# Side-chain changes in a minibinder against EthD

The target is the ethyl tert-butyl ether degradation protein EthD from Pseudomonadota.

Target sequence: MITRTAVFEGMIKPGREEAFKHAVVTRLGPAWKAFPHALDVRLFYIEDADEGAPPIVMMQQIDYPSREALAEALASPARDAARAATLEVLEMFEGRFYHYVSEGNAVEAVEAAQTR

Starting binder sequence: SPFRSLDALRAYYAAYRARLGARRAALLAQLRAAMADENDPSLSRGARRRARRRIDALDEEMEQLDQQDDRDLNEYGRLATVVQQQERQNQ

Predicted structure:
């Protein structure tokens, strides 16, 4: 399983917190759900972090069955719609926006594969 | 800031992103064609090797385009902040 994680590192502009969350739900949410091959779409607002951790406001994750499925999703019109909605949200945000792509496995599944 | 208003910034980036989207679509079409050639048993070994080299080149171009796209979104956020501050000061 492949997971693409979006990170919003920084802060929501003062006085825009409600508008930001509203735009995430009404503009970004539908765009994220429209990605082809998406298995699950998750949203995280960071409530607390250890001292020294980057100031992350929000993370979002989408799971895909394979790297090929992710590549097809990113080639689709859904990416353009999600990027357009992201520009709207970035008007209320100050910081950095970036992604990680990761291979997701349960620890037990990884251990079982390695003992063969 | 080269942008007089948030609307001007939005319009510029909408047009710019449409051009990037068209370029990405063209690269993907070329990548799919090269992948089909690499997997075509009716083509010579030399032709399939040329297709593999083209796949590698297209993968590099796609990566550079994706990195540029990420930089452009972050630049948009920065410019939007500058323009919004300028608009408030002109009140």
């Amino acid at each position: 399983m492949i997971t693409r994680t979006a990170v919003f590192e920084g802060m929501i502009k003062p006085g825009r917190e409600e508008a930001f969350k509203h735009a995430v739900v009404t503009r970004l949410g539908p765009a994220w759900k429209a990605f082809p091959h998406a298995l699950d779409v998750r949203l995280f607002y960071i409530e607390d972090a250890d001292e020294g951790a980057p100031p992350i406001v929000m993370m979002q994750q989408i799971d895909y069955p394979s790297r090929e499925a992710l590549a097809e999703a990113l080639a689709s019109p859904a990416r353009d719609a999600a990027r357009a909605a992201t520009l709207e949200v970035l008007e209320m945000f100050e910081g950095r926006f970036y992604h990680y792509v990761s291979e997701g496995n349960a620890v037990e599944a990884v251990e079982a594969a390695q003992t063969r | 800031s080269p942008f007089r208003s948030l609307d001007a910034l939005r319009a510029y980036y909408a047009a710019y992103r449409a051009r990037l989207g068209a370029r990405r679509a063209a690269l993907l079409a070329q990548l799919r064609a090269a992948m089909a050639d690499e997997n075509d048993p009716s083509l010579s070994r030399g032709a399939r090797r040329r297709a593999r080299r083209r796949i590698d080149a297209l993968d590099e171009e796609m990566e550079q385009l994706d990195q540029q796209d990420d930089r452009d979104l972050n630049e948009y956020g920065r410019l939007a902040t500058v323009v919004q501050q300028q608009e408030r000061q002109n009140q």

All structures, and every judgment of whether a change strengthened, weakened or maintained binding, came from computation rather than measurement.

## The second helix near the target's Phe97 and Glu91

The first variant, L73R, replaced a leucine on the binder's second helix that rested against the target's Arg83, Leu87 and Phe97. Computed binding went down sharply. The variant could not be placed on the target with confidence, so its contacts are unknown. A positive charge was plausibly hard to accommodate between nonpolar side chains and a target arginine, at least in this parent sequence.

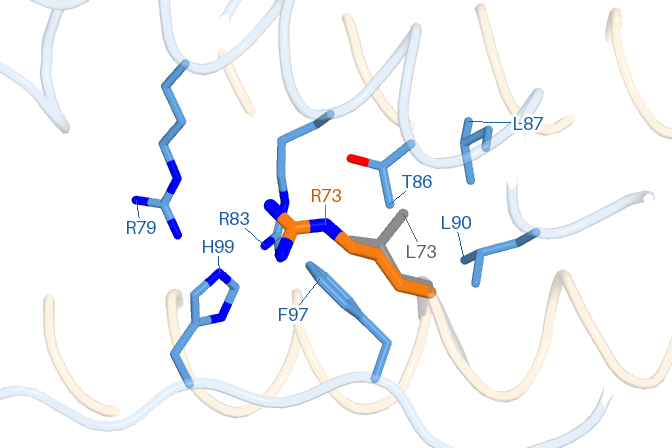
L73R laid onto the parent sequence's pose near the target's Arg83, Leu87 and Phe97, with the old side chain gray, the new one orange and target residues blue. Only one of the repeated predictions is pictured each time, with dashes for its possible hydrogen bonds; some don't hold up in repeat predictions, and the text doesn't count them.

Farther along that helix, A80N changed an alanine in contact with the target's Glu91. Predicted affinity decreased. Asn80 kept that contact and added a hydrogen bond to the target's Lys13, but the binder's Leu6 no longer touched Glu91, and its Gln84 lost a hydrogen bond to the Glu91 backbone. The larger side chain may have disturbed a close fit.

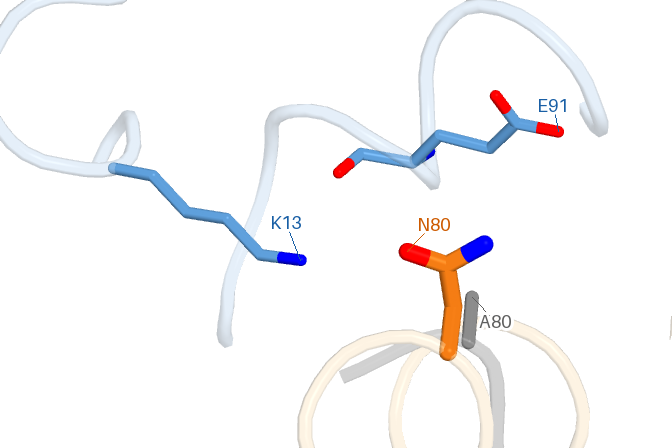
A80N beside the target's Lys13 and Glu91.

## The target helices bearing Glu68 and Arg83

D59L put leucine in place of a second-helix aspartate that had no consistent contact with the target. The modelled interface improved greatly, and this variant became the parent sequence. Leu59 lay against the target's Arg67 and Glu68. Nearby, the binder's Met35 gained a contact and its Arg52 a salt bridge with Glu68, while its Leu28 reached the target's Glu72. Replacing a negative charge near Glu68 with a nonpolar group probably let both binder helices settle against this patch.

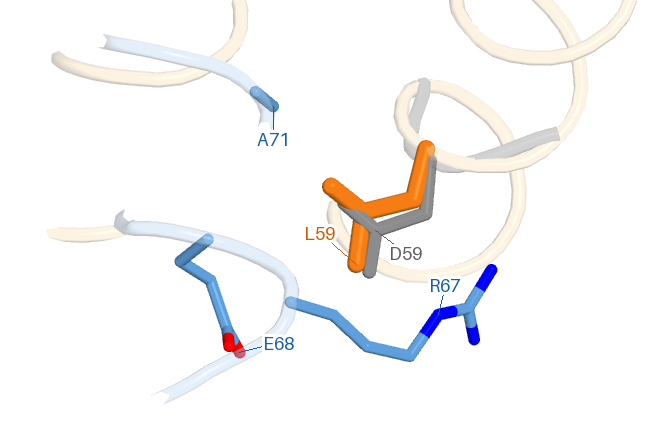
D59L with the target's Arg67, Glu68 and Ala71, the old binder laid onto the new pose.

On the first helix, R17F replaced an arginine that touched the target's Arg83 and held its charge close to both Arg79 and Arg83. Predicted affinity increased, so the parent sequence now carried D59L+R17F. Phe17 lay against the target's Arg83 and Leu87, suggesting that repulsion had been traded for nonpolar packing. The binder's Leu73 exchanged its Arg83 contact for one with the target's Leu90, and the binder's Asp70 lost its salt bridge to Arg83.

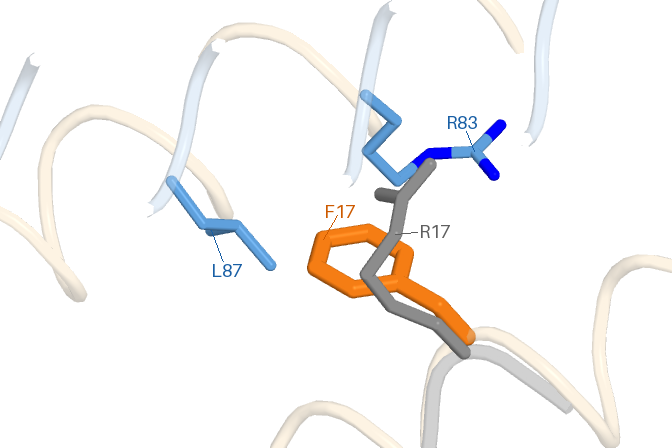
R17F next to the target's Arg83 and Leu87.

L73R was then made in this parent sequence, where the binder's Leu73 touched the target's Leu87, Leu90 and Phe97. Computed binding stayed about the same, and leucine was retained. Arg73 lay along the target's Arg83, Leu87 and Phe97, with its charge near Arg4, Arg79 and Arg83. The same change thus had very different costs in two backgrounds. D59L+R17F may have anchored the binder well enough to absorb it, although the comparison cannot assign that tolerance to either change alone.

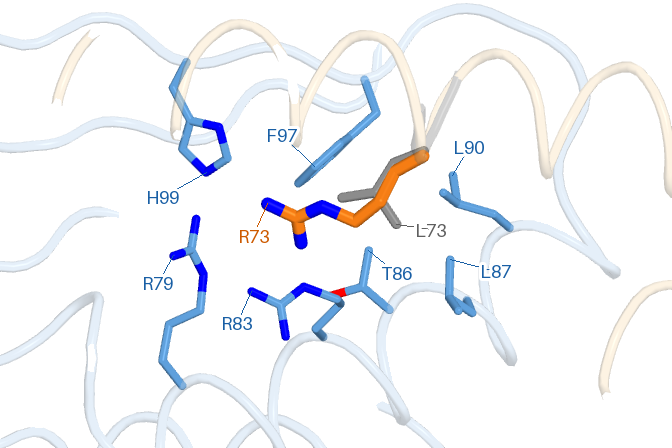
L73R among the target's Arg79, Arg83, Leu87, Leu90 and Phe97.

## The ends of the interface, at the target's Lys13, Glu68 and Glu91

T81Y changed a threonine late in the second helix that touched and hydrogen-bonded to Lys13, in a target loop. Predicted affinity was essentially unchanged, and the change was not carried forward. Tyr81 only grazed the target's Lys13 and Glu94. The threonine's hydrogen bond therefore seems to have contributed little, as is common at an edge where water competes for polar groups.

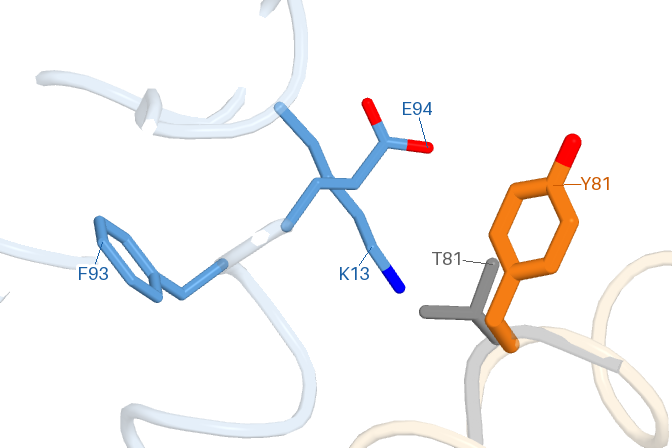
T81Y near the target's Lys13, Phe93 and Glu94.

L59K placed lysine where the binder's leucine lay against the target's Arg67 and Glu68. This variant was expected to be a much weaker binder. Lys59 found no lasting partner, and the binder's Met35, Arg52 and Ile55 all lost their contacts with Glu68. An opposite charge near a glutamate did not guarantee a salt bridge, and the leucine's packing had apparently supported the surrounding contacts.

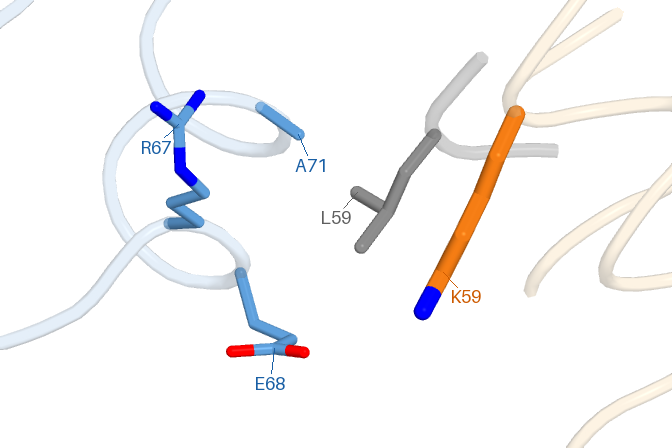
L59K with the target's Arg67, Glu68 and Ala71.

Near the start of the first helix, L6N replaced a leucine that touched the target's Glu91. The modelled interface neither improved nor deteriorated appreciably, so Leu6 stayed. Asn6 kept the contact and added a hydrogen bond to Glu91. Elsewhere, the binder's Leu73 gained the target's Thr86 as a neighbor, while its Phe17 lost touch with the target's Leu87. These small exchanges may have cancelled out.

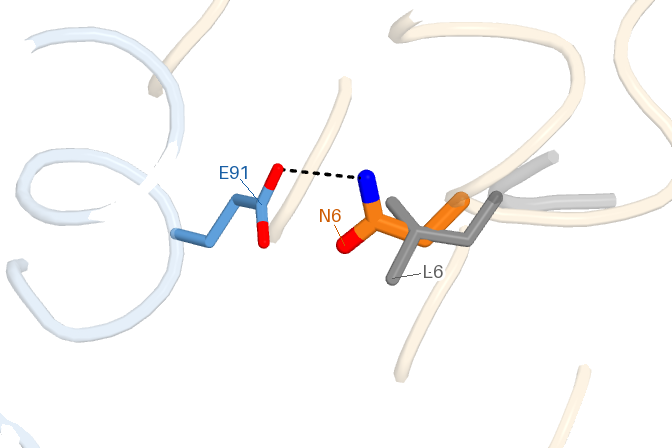
L6N beside the target's Glu91.

## Charged partners on the target's helices

D69Q removed the charge from a second-helix aspartate that formed salt bridges with the target's Arg79 and Arg83. Computed binding held roughly steady, and the parent sequence was kept. Gln69 touched and hydrogen-bonded to Arg83. The binder's Arg24 also gained a contact with the target's Leu74 and was no longer close to Arg83, which may have helped offset the lost salt bridges.

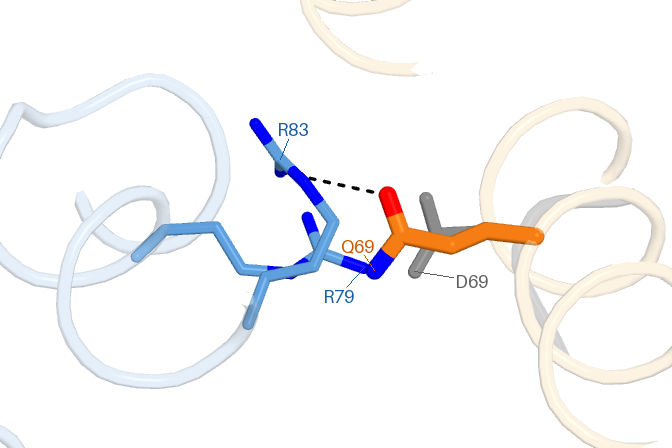
D69Q facing the target's Arg79 and Arg83.

D69E lengthened the same salt-bridging aspartate by one methylene group. The change was computed to be about neutral and was not adopted. Glu69 paired with both Arg79 and Arg83 of the target, whose long, flexible side chains could presumably adjust to either length of acid.

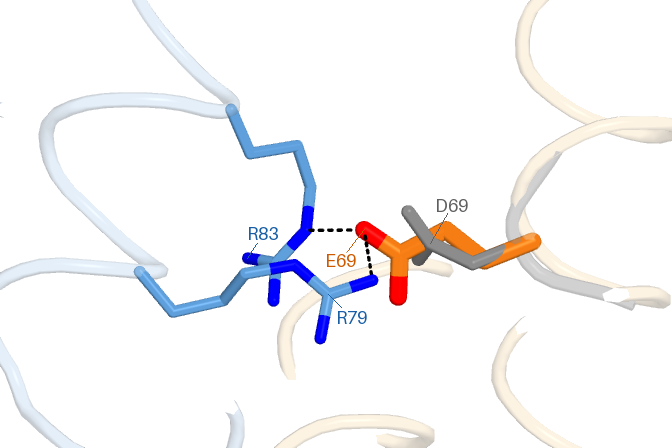
D69E facing the target's Arg79 and Arg83.

With L59R, arginine took the place of the binder leucine that contacted the target's Arg67 and Glu68. Computed binding went down. Arg59 formed a salt bridge with Glu68, but the binder's Arg52 and Ile55 lost their contacts with that residue, and its Met62 separated from the target's Ala71. The new ion pair may explain why arginine cost less than lysine. Still, leucine ranked above all the charged residues tried here, suggesting that nonpolar packing mattered more than charge pairing.

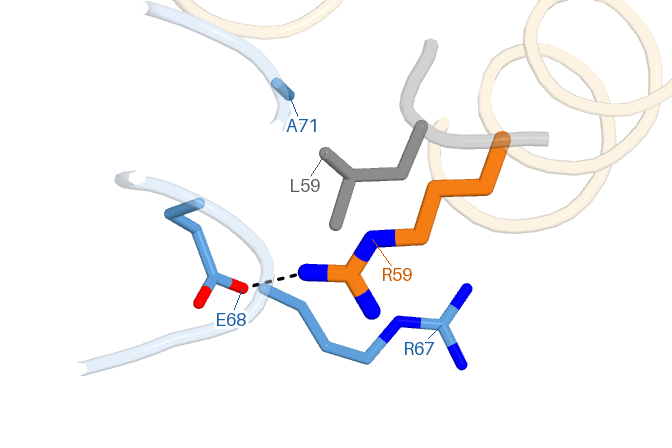
L59R with the target's Arg67, Glu68 and Ala71.

## The target's Phe97 strand and the neighboring helix

N74E changed a second-helix asparagine that lay against the target's Phe97 and hydrogen-bonded to its backbone. Predicted affinity remained similar, leaving Asn74 in place. Glu74 also bonded to the Phe97 backbone, while its packing shifted to the target's Arg96, with which it formed a salt bridge. That pairing may only have repaid the lost packing and the cost of partly removing water from a charged group.

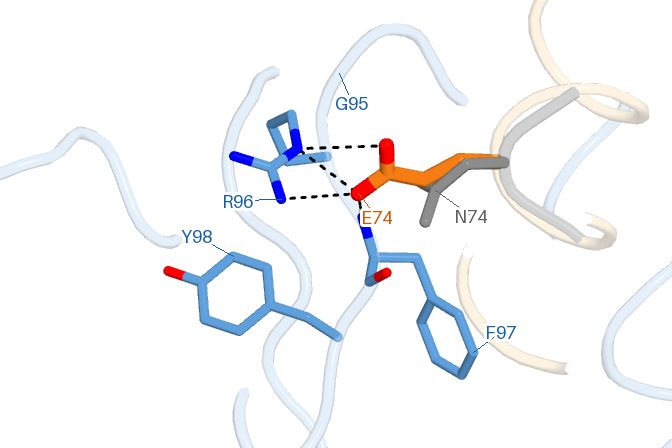
N74E alongside the target's Gly95, Arg96, Phe97 and Tyr98.

One helical turn away, D70W replaced a binder aspartate that hydrogen-bonded to both the backbone and the side chain of the target's His99. The modelled interface deteriorated. Trp70 touched the target's Tyr98 and bonded to the Phe97 backbone, but the His99 bonds were gone, as was a salt bridge between the binder's Glu63 and the target's Arg67. The large ring apparently could not make up for those polar contacts.

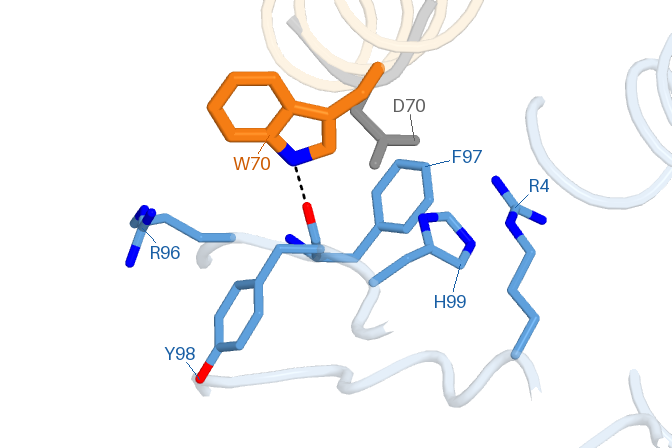
D70W near the target's Arg4, Phe97, Tyr98 and His99.

Y76F removed the hydroxyl from a second-helix tyrosine that rested on the target's Leu87 and Glu91 and hydrogen-bonded to the latter. There was little change in computed binding, and the parent sequence kept its tyrosine. Phe76 preserved the packing without the hydrogen bond, which suggests that the ring supplied most of this position's contribution.

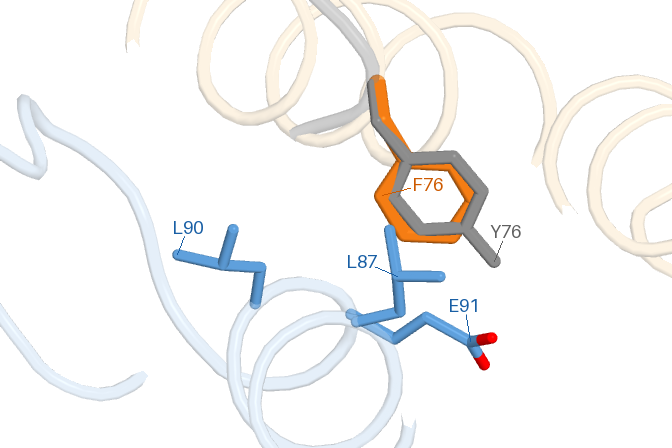
Y76F with the target's Leu87, Leu90 and Glu91.

## Around the target's Ala71 and His99

L31N changed a first-helix leucine that made only light contact with the target's Glu68 and Ala71. It was computed to be unfavorable. Asn31 had no persistent target contact, the binder's Met35 and Ile55 lost touch with Glu68, and its Leu59 left the target's Arg67. Leu31 probably helped organize this nonpolar cluster despite hardly reaching the target itself.

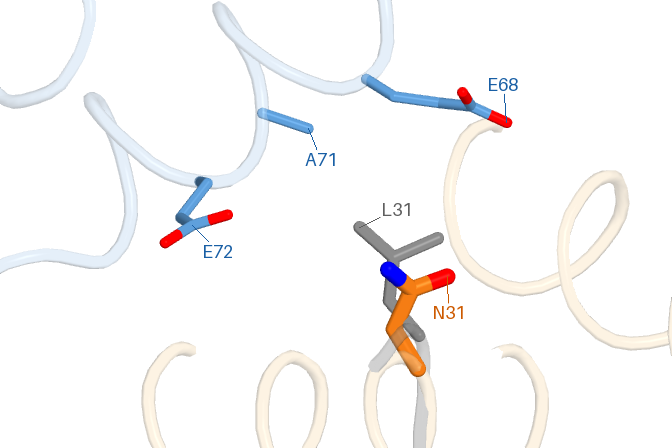
L31N near the target's Glu68, Ala71 and Glu72.

D70L substituted leucine for the binder aspartate that hydrogen-bonded to the target's His99. Predicted affinity decreased. Leu70 lay against the target's Phe97 and Tyr98, but its side chain could form no hydrogen bonds. Both leucine and tryptophan gained packing here while giving up His99, making the loss of those bonds a likely shared cause.

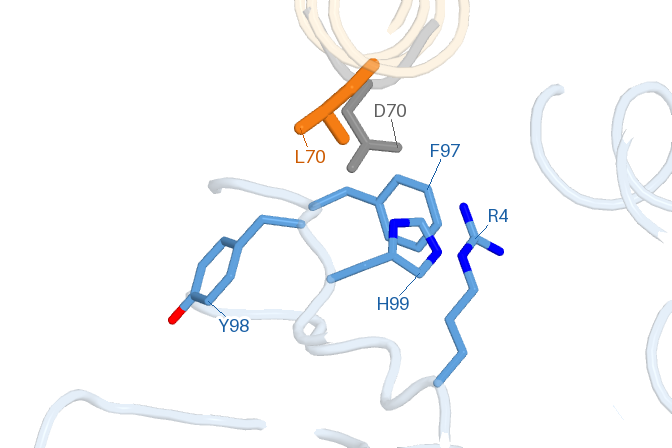
D70L near the target's Arg4, Phe97, Tyr98 and His99.

L31H put histidine in place of the binder leucine that brushed the target's Glu68 and Ala71. The variant was expected to be a weaker binder. His31 made fuller contact with Glu68 and nothing was lost elsewhere, so the contacts do not explain the result. Taken with L31N, it hints that this position favors a nonpolar side chain of leucine's shape.

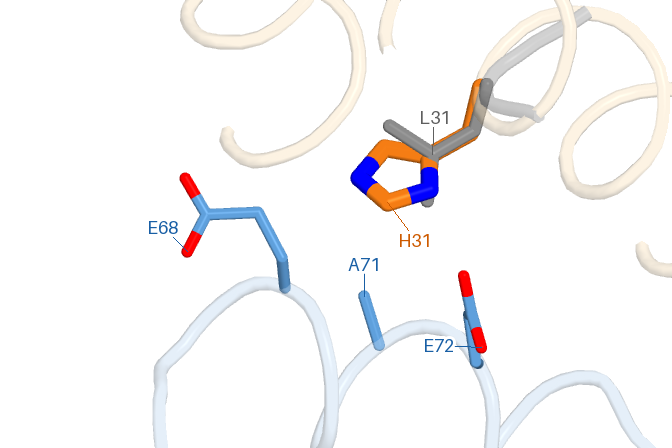
L31H near the target's Glu68, Ala71 and Glu72.

## The interface as a whole

The best design was D59L+R17F. Its interface was modelled with confidence, and its predicted binding was far better than that of the starting sequence.

Final binder sequence: SPFRSLDALRAYYAAYFARLGARRAALLAQLRAAMADENDPSLSRGARRRARRRIDALLEEMEQLDQQDDRDLNEYGRLATVVQQQERQNQ

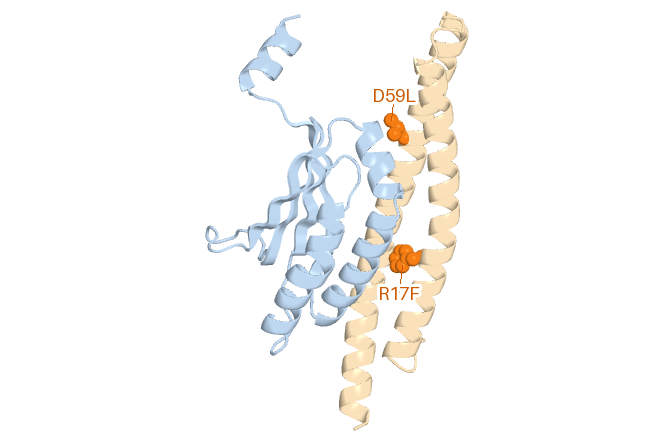
The final complex, with the target pale blue, the binder pale orange and the side chains changed by D59L+R17F as orange spheres.

The predictions favor nonpolar binder side chains at two patches that look charged in the target's sequence: leucine at position 59 against Arg67 and Glu68, and phenylalanine at 17 against Arg83 and Leu87. Arginine and glutamate have hydrocarbon stems that can serve as packing surfaces. The binder's Leu31 appears to support the first patch, while leucine at 73 is the safer choice beside the second, since arginine was tolerated there in only one background.

Along the target's strand, the predictions favor keeping the binder's Asp70 for its hydrogen bonds to His99, and beside the target's Glu91 they favor the small Ala80. Binder positions 6, 69, 74, 76 and 81 accepted the alternatives tried without clear gain. The things to avoid are charge at 59, a positive residue at 17, polar residues at 31, hydrophobic replacements at 70 and asparagine at 80. An added hydrogen bond or salt bridge was not enough by itself to raise computed binding, particularly when neighboring contacts were lost.